The site on this putative pterin-4-alpha-carbinolamine dehydratase from Micrococcales posed a mixed chemical problem: an exposed strand edge with backbone groups to satisfy, a partly hydrophobic helix beside it, and a polar loop rich in histidine. Every structure and every effect on binding described here was computed, not measured.

The target sequence was: MTAFTGQELTDTLNDKGLTDWKPQGDAIGTRLLTGDFATGLDLVNKIGAAAEEAGHHPDITLTFPHVDIQLTSHDTGAVTERDLDLAGTISKLAASAGVKADPNAD

The starting binder, an 87-residue miniprotein, was: MKEELYVYKDGDLTIEVYADFDKGLLIVFVKYDGDEDGSPFKIRLELPPPPEDEEELRKQVEEILEELRKAPLFKLLFEKARRRRRG

Modelled complex:
């Protein structure tokens, strides 16, 4: 299992088209601009289902007006392909819900 | 200052509700760590500031817990915790 850190992680995110995610320490993160709590909760339910199916889980913070997602592999302490695969799935779920992602939004 | 308002622990599932008065938030924290691959599921809800009235606060906590029990993801986590506890 390959661990991605530093510049390699940044390069890999770009190569995989995961531009809505950015490195956050030993993790990657994004902010889903859901606009209201109900939209966020519905999206969290869908993300949770995908995570259960993948056998890999994010850290989720649900607020108004956004949902923050952070992914890392706790067994390695770094970002792995499992994190990158699930990040792609989460991005697609957000897009399907009409929700923009901006890892730099305040 | 944090004030614990509710704790539920059943095997690998923990649900905590607390008021964080320094941040002005009502926090719901859900953690499930029963999966064998060491990939814990952590969900944190940051909700509007808690009301000062204790009865109104208690009602709000109960409403939150009722909505959690209805949500598909949390229903799944409750079921997983129950299954693991039994064997």
């Amino acid at each position: 299992m390959t661990a991605f850190t530093g510049q390699e992680l940044t390069d890999t995110l770009n190569d995989k088209g995961l531009t809505d995610w950015k490195p956050q320490g030993d993790a990657i993160g994004t902010r889903l601009l859901t606009g209201d709590f109900a939209t966020g909760l519905d999206l969290v339910n869908k993300i949770g289902a995908a995570a259960e199916e993948a056998g890999h889980h994010p850290d989720i913070t649900l607020t108004f007006p956004h949902v923050d997602i952070q992914l890392t592999s706790h067994d390695t302490g770094a970002v792995t392909e499992r994190d990158l695969d699930l990040a792609g799935t989460i991005s697609k779920l957000a897009a399907s819900a009409g929700v923009k992602a901006d890892p730099n939004a305040d | 200052m944090k004030e614990e308002l509710y704790v539920y622990k059943d095997g690998d599932l923990t649900i905590e509700v607390y008021a964080d008065f320094d941040k002005g938030l009502l926090i719901v924290f859900v953690k499930y760590d029963g999966d064998e691959d060491g990939s814990p599921f952590k969900i944190r809800l940051e909700l509007p500031p808690p009301p000062e009235d204790e009865e109104e606060l208690r009602k709000q906590v109960e409403e939150i817990l009722e909505e959690l029990r209805k949500a598909p993801l949390f229903k799944l986590l409750f079921e997983k915790a129950r299954r693991r506890r039994r064997g």

The binder's fourth strand paired with the target's Ile60 and Leu62, while its second helix lay against the target's Asn45, Gly48 and Glu52.

The first mutant carried D35N and F41W. Binder Asp35 had sat near the like charge of target Glu52, and binder Phe41 against target Gly48, His57 and Ile60. Predicted affinity showed a large improvement over the start, making this the best design so far. Asn35 rested on target His57, while Trp41 reached target Ala51 and Pro58 and hydrogen-bonded to Glu52. Relieving repulsion and adding an indole NH could both have helped.

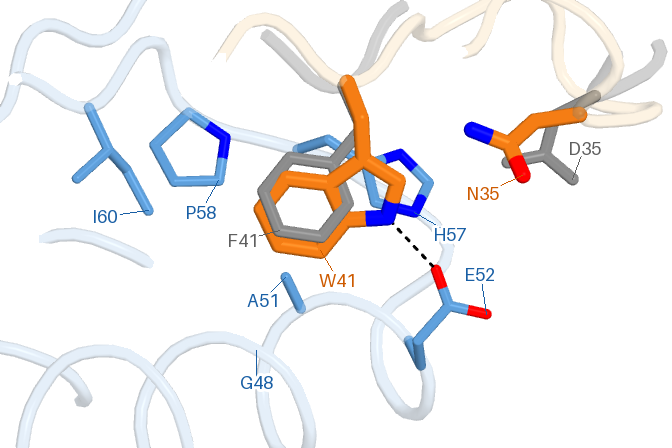
F41W and D35N near target Gly48, Ala51, Glu52, His57 and Pro58, with old side chains gray, new ones orange and target residues blue. Each close-up shows one of several predicted models, with close polar atoms joined by dashes; the discussion ignores those that don't recur across predictions.

Next came K42R, at a lysine lying on target Asp59, and L76P, at a leucine touching target Glu52. With these introduced, predicted affinity fell sharply. Arg42 formed a salt bridge to target Asp59, but Pro76 made no steady contact, and binder Ser39 lost its backbone hydrogen bonds with target His57. Proline, lacking an amide hydrogen, probably disturbed the helix.

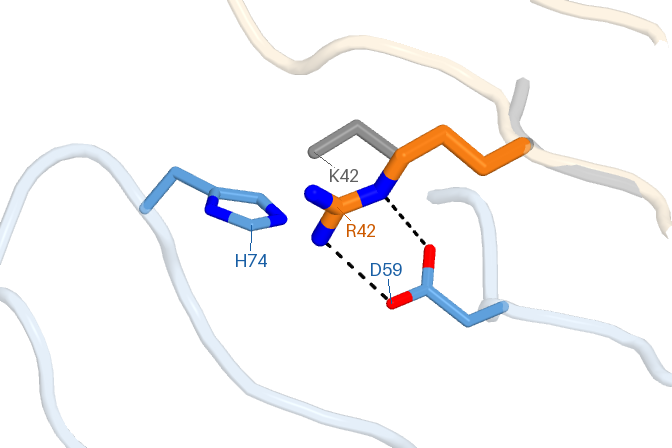
K42R with target Asp59 and His74.

K42R, again replacing the lysine on target Asp59, was then paired with E67M, at a first-helix glutamate with no steady target contact. This mutant was predicted to bind better, and both swaps were kept. Arg42 made the same contacts as lysine, while Met67 reached target Phe37. That new nonpolar contact was a plausible reason, although neither swap was tested alone.

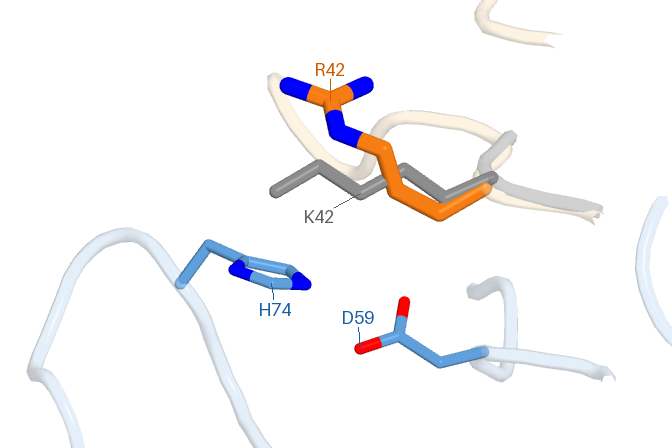
K42R beside target Asp59 and His74.

I43L and K80P changed a strand residue resting on target Ile60 and a helix lysine salt-bridged to target Glu52. The prediction was a steep decline from the best design so far. Leu43 still touched Ile60, but the salt bridge vanished, as did binder Leu76's contact with Glu52. Proline may again have distorted the helix.

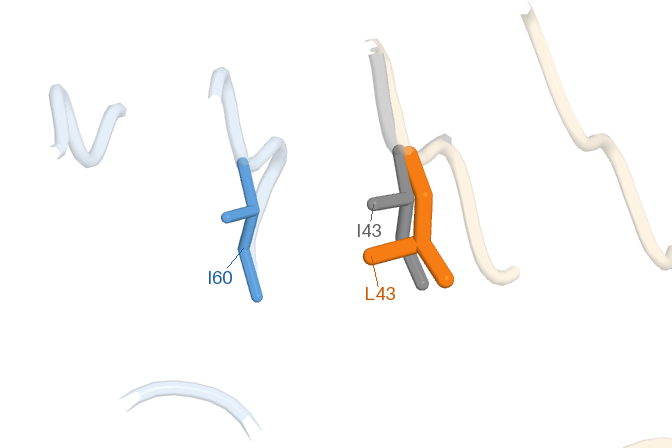
I43L against target Ile60.

R42K restored lysine over target Asp59, and F74K replaced a binder phenylalanine that only grazed target Leu41. With both in place, modelled affinity dropped a long way. Lys42 kept the arginine's contacts, Lys74 made none steadily, and binder Ser39 lost its backbone bonds with target His57. Phe74 may have mattered mainly to the binder's own packing.

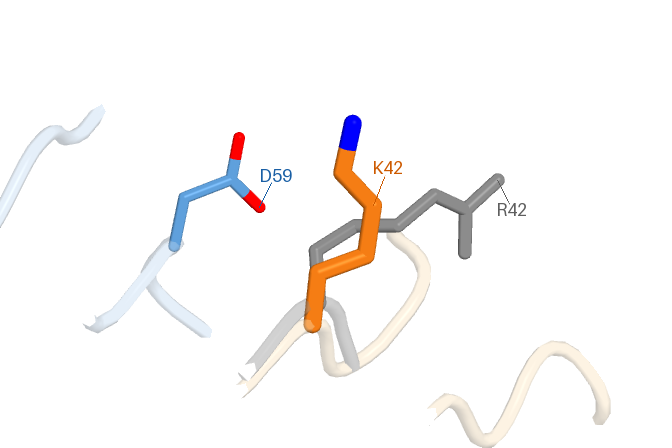
R42K with target Asp59.

N35Y, S39K and P72N altered an asparagine on target His57, a serine hydrogen-bonded to that histidine, and a proline on target Asn45. Against the best design so far, predicted binding was worse. Tyr35 bonded to target Glu52 and His57, but binder Trp41 lost its Glu52 bond and Asn72 only brushed Asn45. Lys39 left His57 for a salt bridge with target Asp75, close to the like charge of target Arg82. The new bonds apparently did not repay the old.

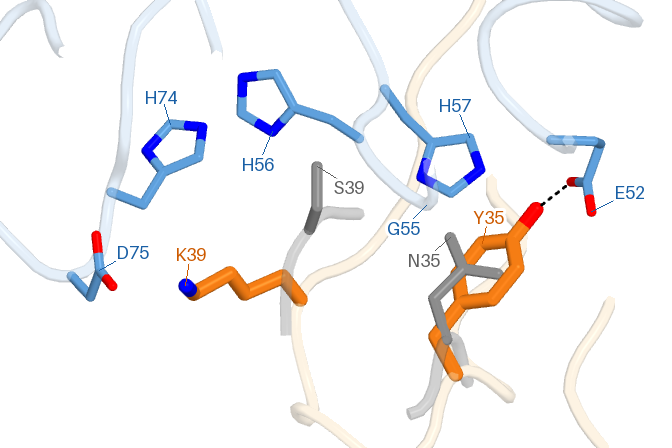
S39K and N35Y among target Glu52, His57, His74 and Asp75.

D37E, S39V and E46T replaced binder residues touching, respectively, target Gly55, His57, and the strand at Thr61 to Thr63. Computed affinity showed a large decline. Glu37 made no steady contact and Val39 touched only target His74, while Thr46 kept the strand pairing and bonded to target Thr63. Losing the serine's hydrogen bonds was a likely contributor.

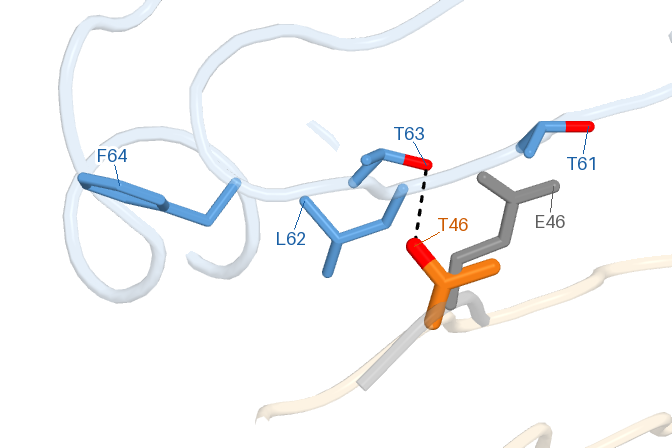
E46T along target Thr61, Leu62 and Thr63.

Another mutant combined L45Y, P72Q and L73F, where the old residues had met target Leu62, Asn45, and both Asn45 and Gly48, respectively. These swaps sent predicted affinity sharply down. Tyr45 added target Phe37 and Leu41, Phe73 kept its backbone bond to Asn45, and Gln72 scarcely reached it. Two added rings may have crowded the interface.

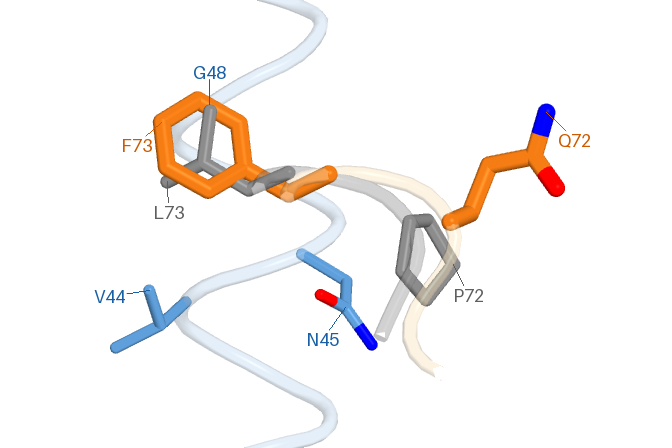
L73F and P72Q facing target Val44, Asn45 and Gly48.

A71K and L73N changed an alanine skimming target Leu41 and Asn45, and the leucine over target Gly48. The mutant was predicted to bind far worse than the best design so far. Lys71 lay on Leu41 and Asn73 retained the leucine's partners, but binder Asn35, Asp37 and Ser39 lost packing against the target loop. Polar side chains perhaps suited this helix face poorly.

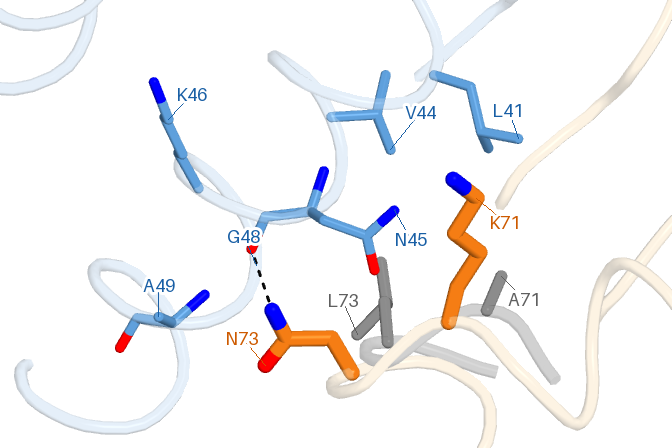
L73N and A71K near target Leu41, Asn45 and Gly48.

W41F and R42K reverted the tryptophan bonded to target Glu52 and the arginine on target Asp59. The predicted result was a decline. Lys42 made a salt bridge to Asp59, but Phe41 lacked the Glu52 bond and the contact with target Ala51, and binder Ser39 lost its backbone bonds with target His57. This supported a role for the indole without isolating it.

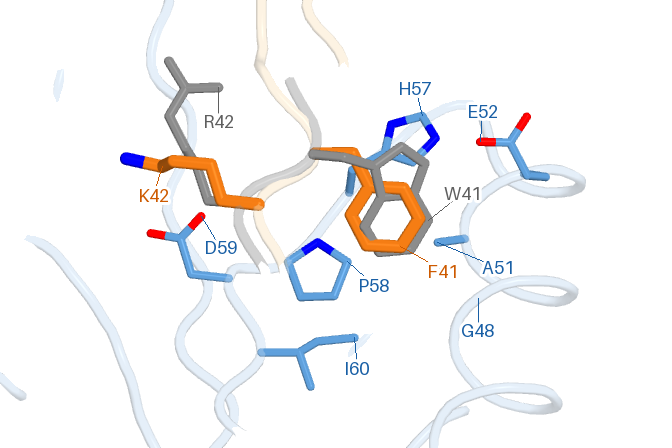
W41F and R42K with target Ala51, Glu52, His57 and Asp59.

L45F and L73M replaced the leucines on target Leu62 and Gly48. With these introduced, expected affinity fell. Phe45 added target Phe37, and Met73 held on to target Asn45 and Gly48. The contacts did not explain the loss.

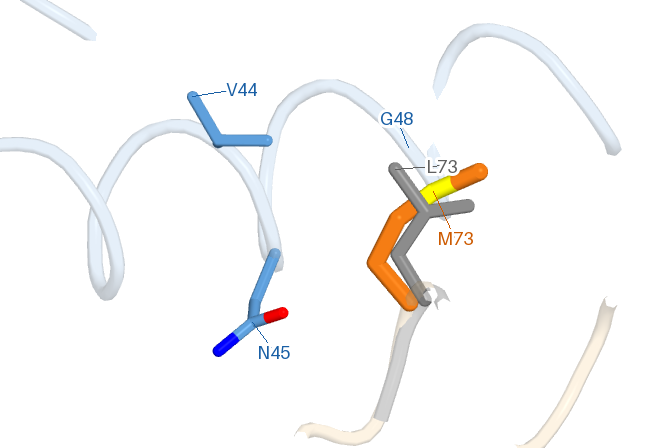
L73M opposite target Val44, Asn45 and Gly48.

P40L and I43R changed a proline on target His74 and the isoleucine on target Ile60. Compared with the best design so far, modelled binding was far worse. The binder could not be placed with confidence, so no new contacts could be read. Burying a charge against Ile60 would plausibly be costly, as might loosening the loop.

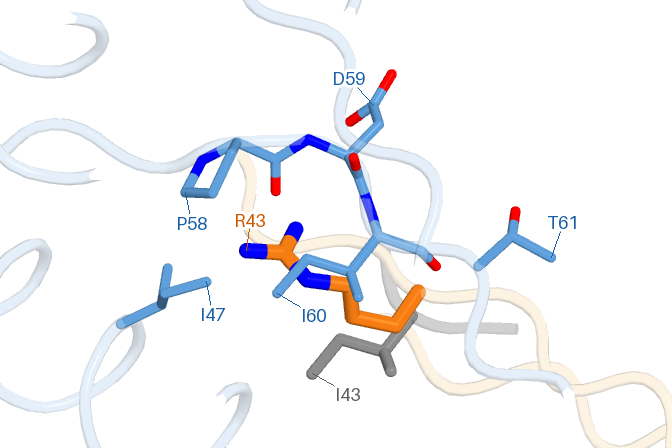
I43R laid onto the earlier design's pose, near target Pro58, Asp59 and Ile60.

R42G, L45F and L73K altered the binder residues over target Asp59, Leu62 and Gly48. The prediction was a large decline, again without a reliable binding pose. Glycine may have weakened the pairing strand, and lysine brought charge to a spot that leucine had covered.

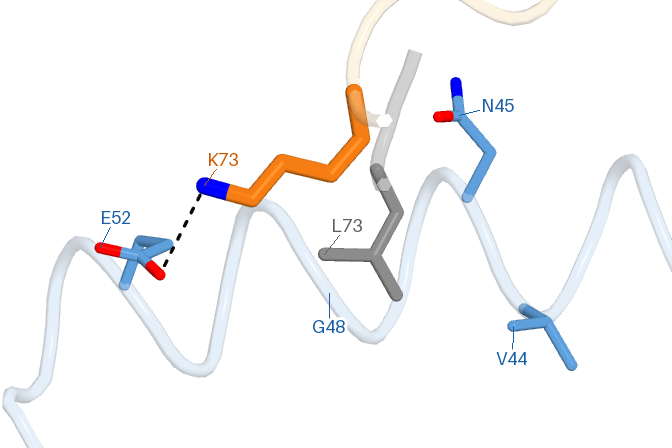
L73K with target Asn45, Gly48 and Glu52.

D37E, L45A and E46A changed the aspartate on target Gly55 and the strand residues over target Thr61 to Thr63. With them, computed affinity fell steeply. Glu37 hardly met Gly55, Ala45 touched target Phe37 and Leu62, and Ala46 lost Thr61, while binder Pro40 left target His74. The alanines probably buried too little surface and favored a strand less.

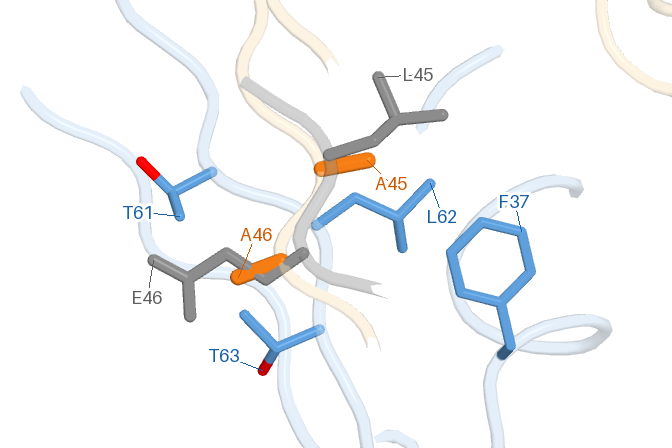
E46A and L45A facing target Phe37, Thr61, Leu62 and Thr63.

E36P, L45I and A71S replaced a loop glutamate with no steady contact, the leucine on target Leu62, and the alanine skimming target Leu41 and Asn45. This mutant was predicted to bind better, and all three swaps were kept. Ile45 touched target Phe37 as well as Leu62, while Pro36 and Ser71 added no contacts. Tyrosine, phenylalanine and alanine had reached Phe37 too, so any benefit more likely came from isoleucine's shape and strand preference, or from proline stiffening the loop.

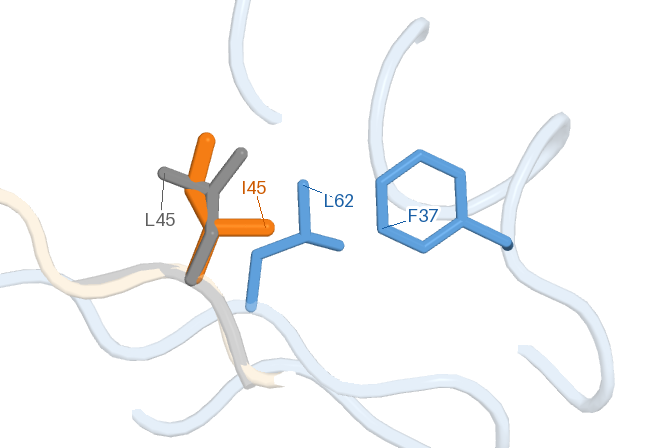
L45I with target Phe37 and Leu62.

T14V and S39D changed a second-strand threonine with no steady target contact and the serine bonded to target His57. Predicted affinity declined from the best design so far. Val14 made no steady contact either, while Asp39 kept the His57 bonds and added one to target His56. The contacts left this unexplained, though partly burying a carboxylate may have carried a cost.

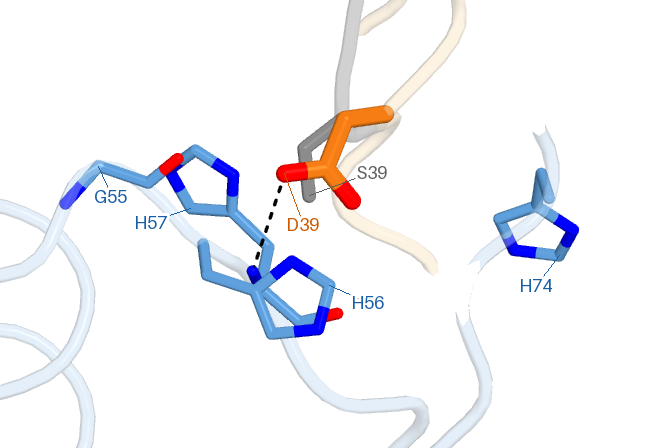
S39D among target Gly55, His56, His57 and His74.

The overall best design carried D35N, E36P, F41W, K42R, L45I, E67M and A71S. It had a confidently modelled interface and was predicted to bind far better than the start.

Its sequence was: MKEELYVYKDGDLTIEVYADFDKGLLIVFVKYDGNPDGSPWRIRIELPPPPEDEEELRKQVEEILEMLRKSPLFKLLFEKARRRRRG

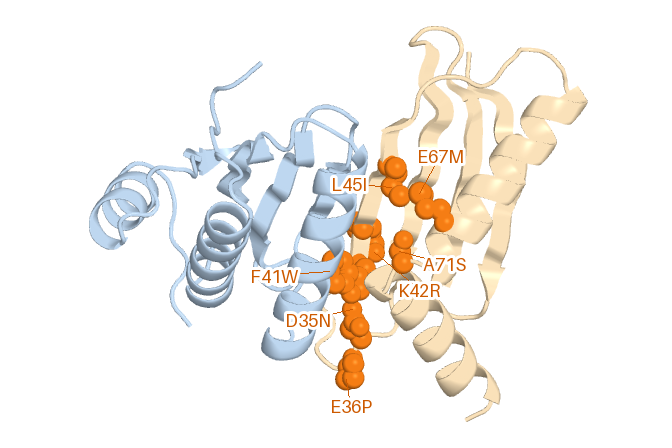
The final complex, with the target pale blue, the binder pale orange and side chains differing from the start as orange spheres.

For this target, the predictions favored a binder strand whose residues 42, 44 and 46 paired with target Ile60 and Leu62, with Ile43 and Ile45 packing alongside and Arg42 over target Asp59. They favored tryptophan at binder position 41, covering target Gly48 and Ala51 and bonding to Glu52. In the binder loop they preferred neutral Asn35 and small, polar Ser39 at target His57, with Asp37 on target Gly55 and Pro40 on target His74. The binder helices did best with Met67 on target Phe37, Pro72 and Leu73 on target Asn45, and Leu76 and Lys80 at target Glu52.

Because swaps always came in groups, the warnings are inferences. The predictions argued against proline at binder positions 76 and 80, positive charge at 43, 73 or 74, an aromatic ring or alanine at 45, and replacing Ser39. An extra salt bridge or hydrogen bond did not by itself signal stronger predicted binding.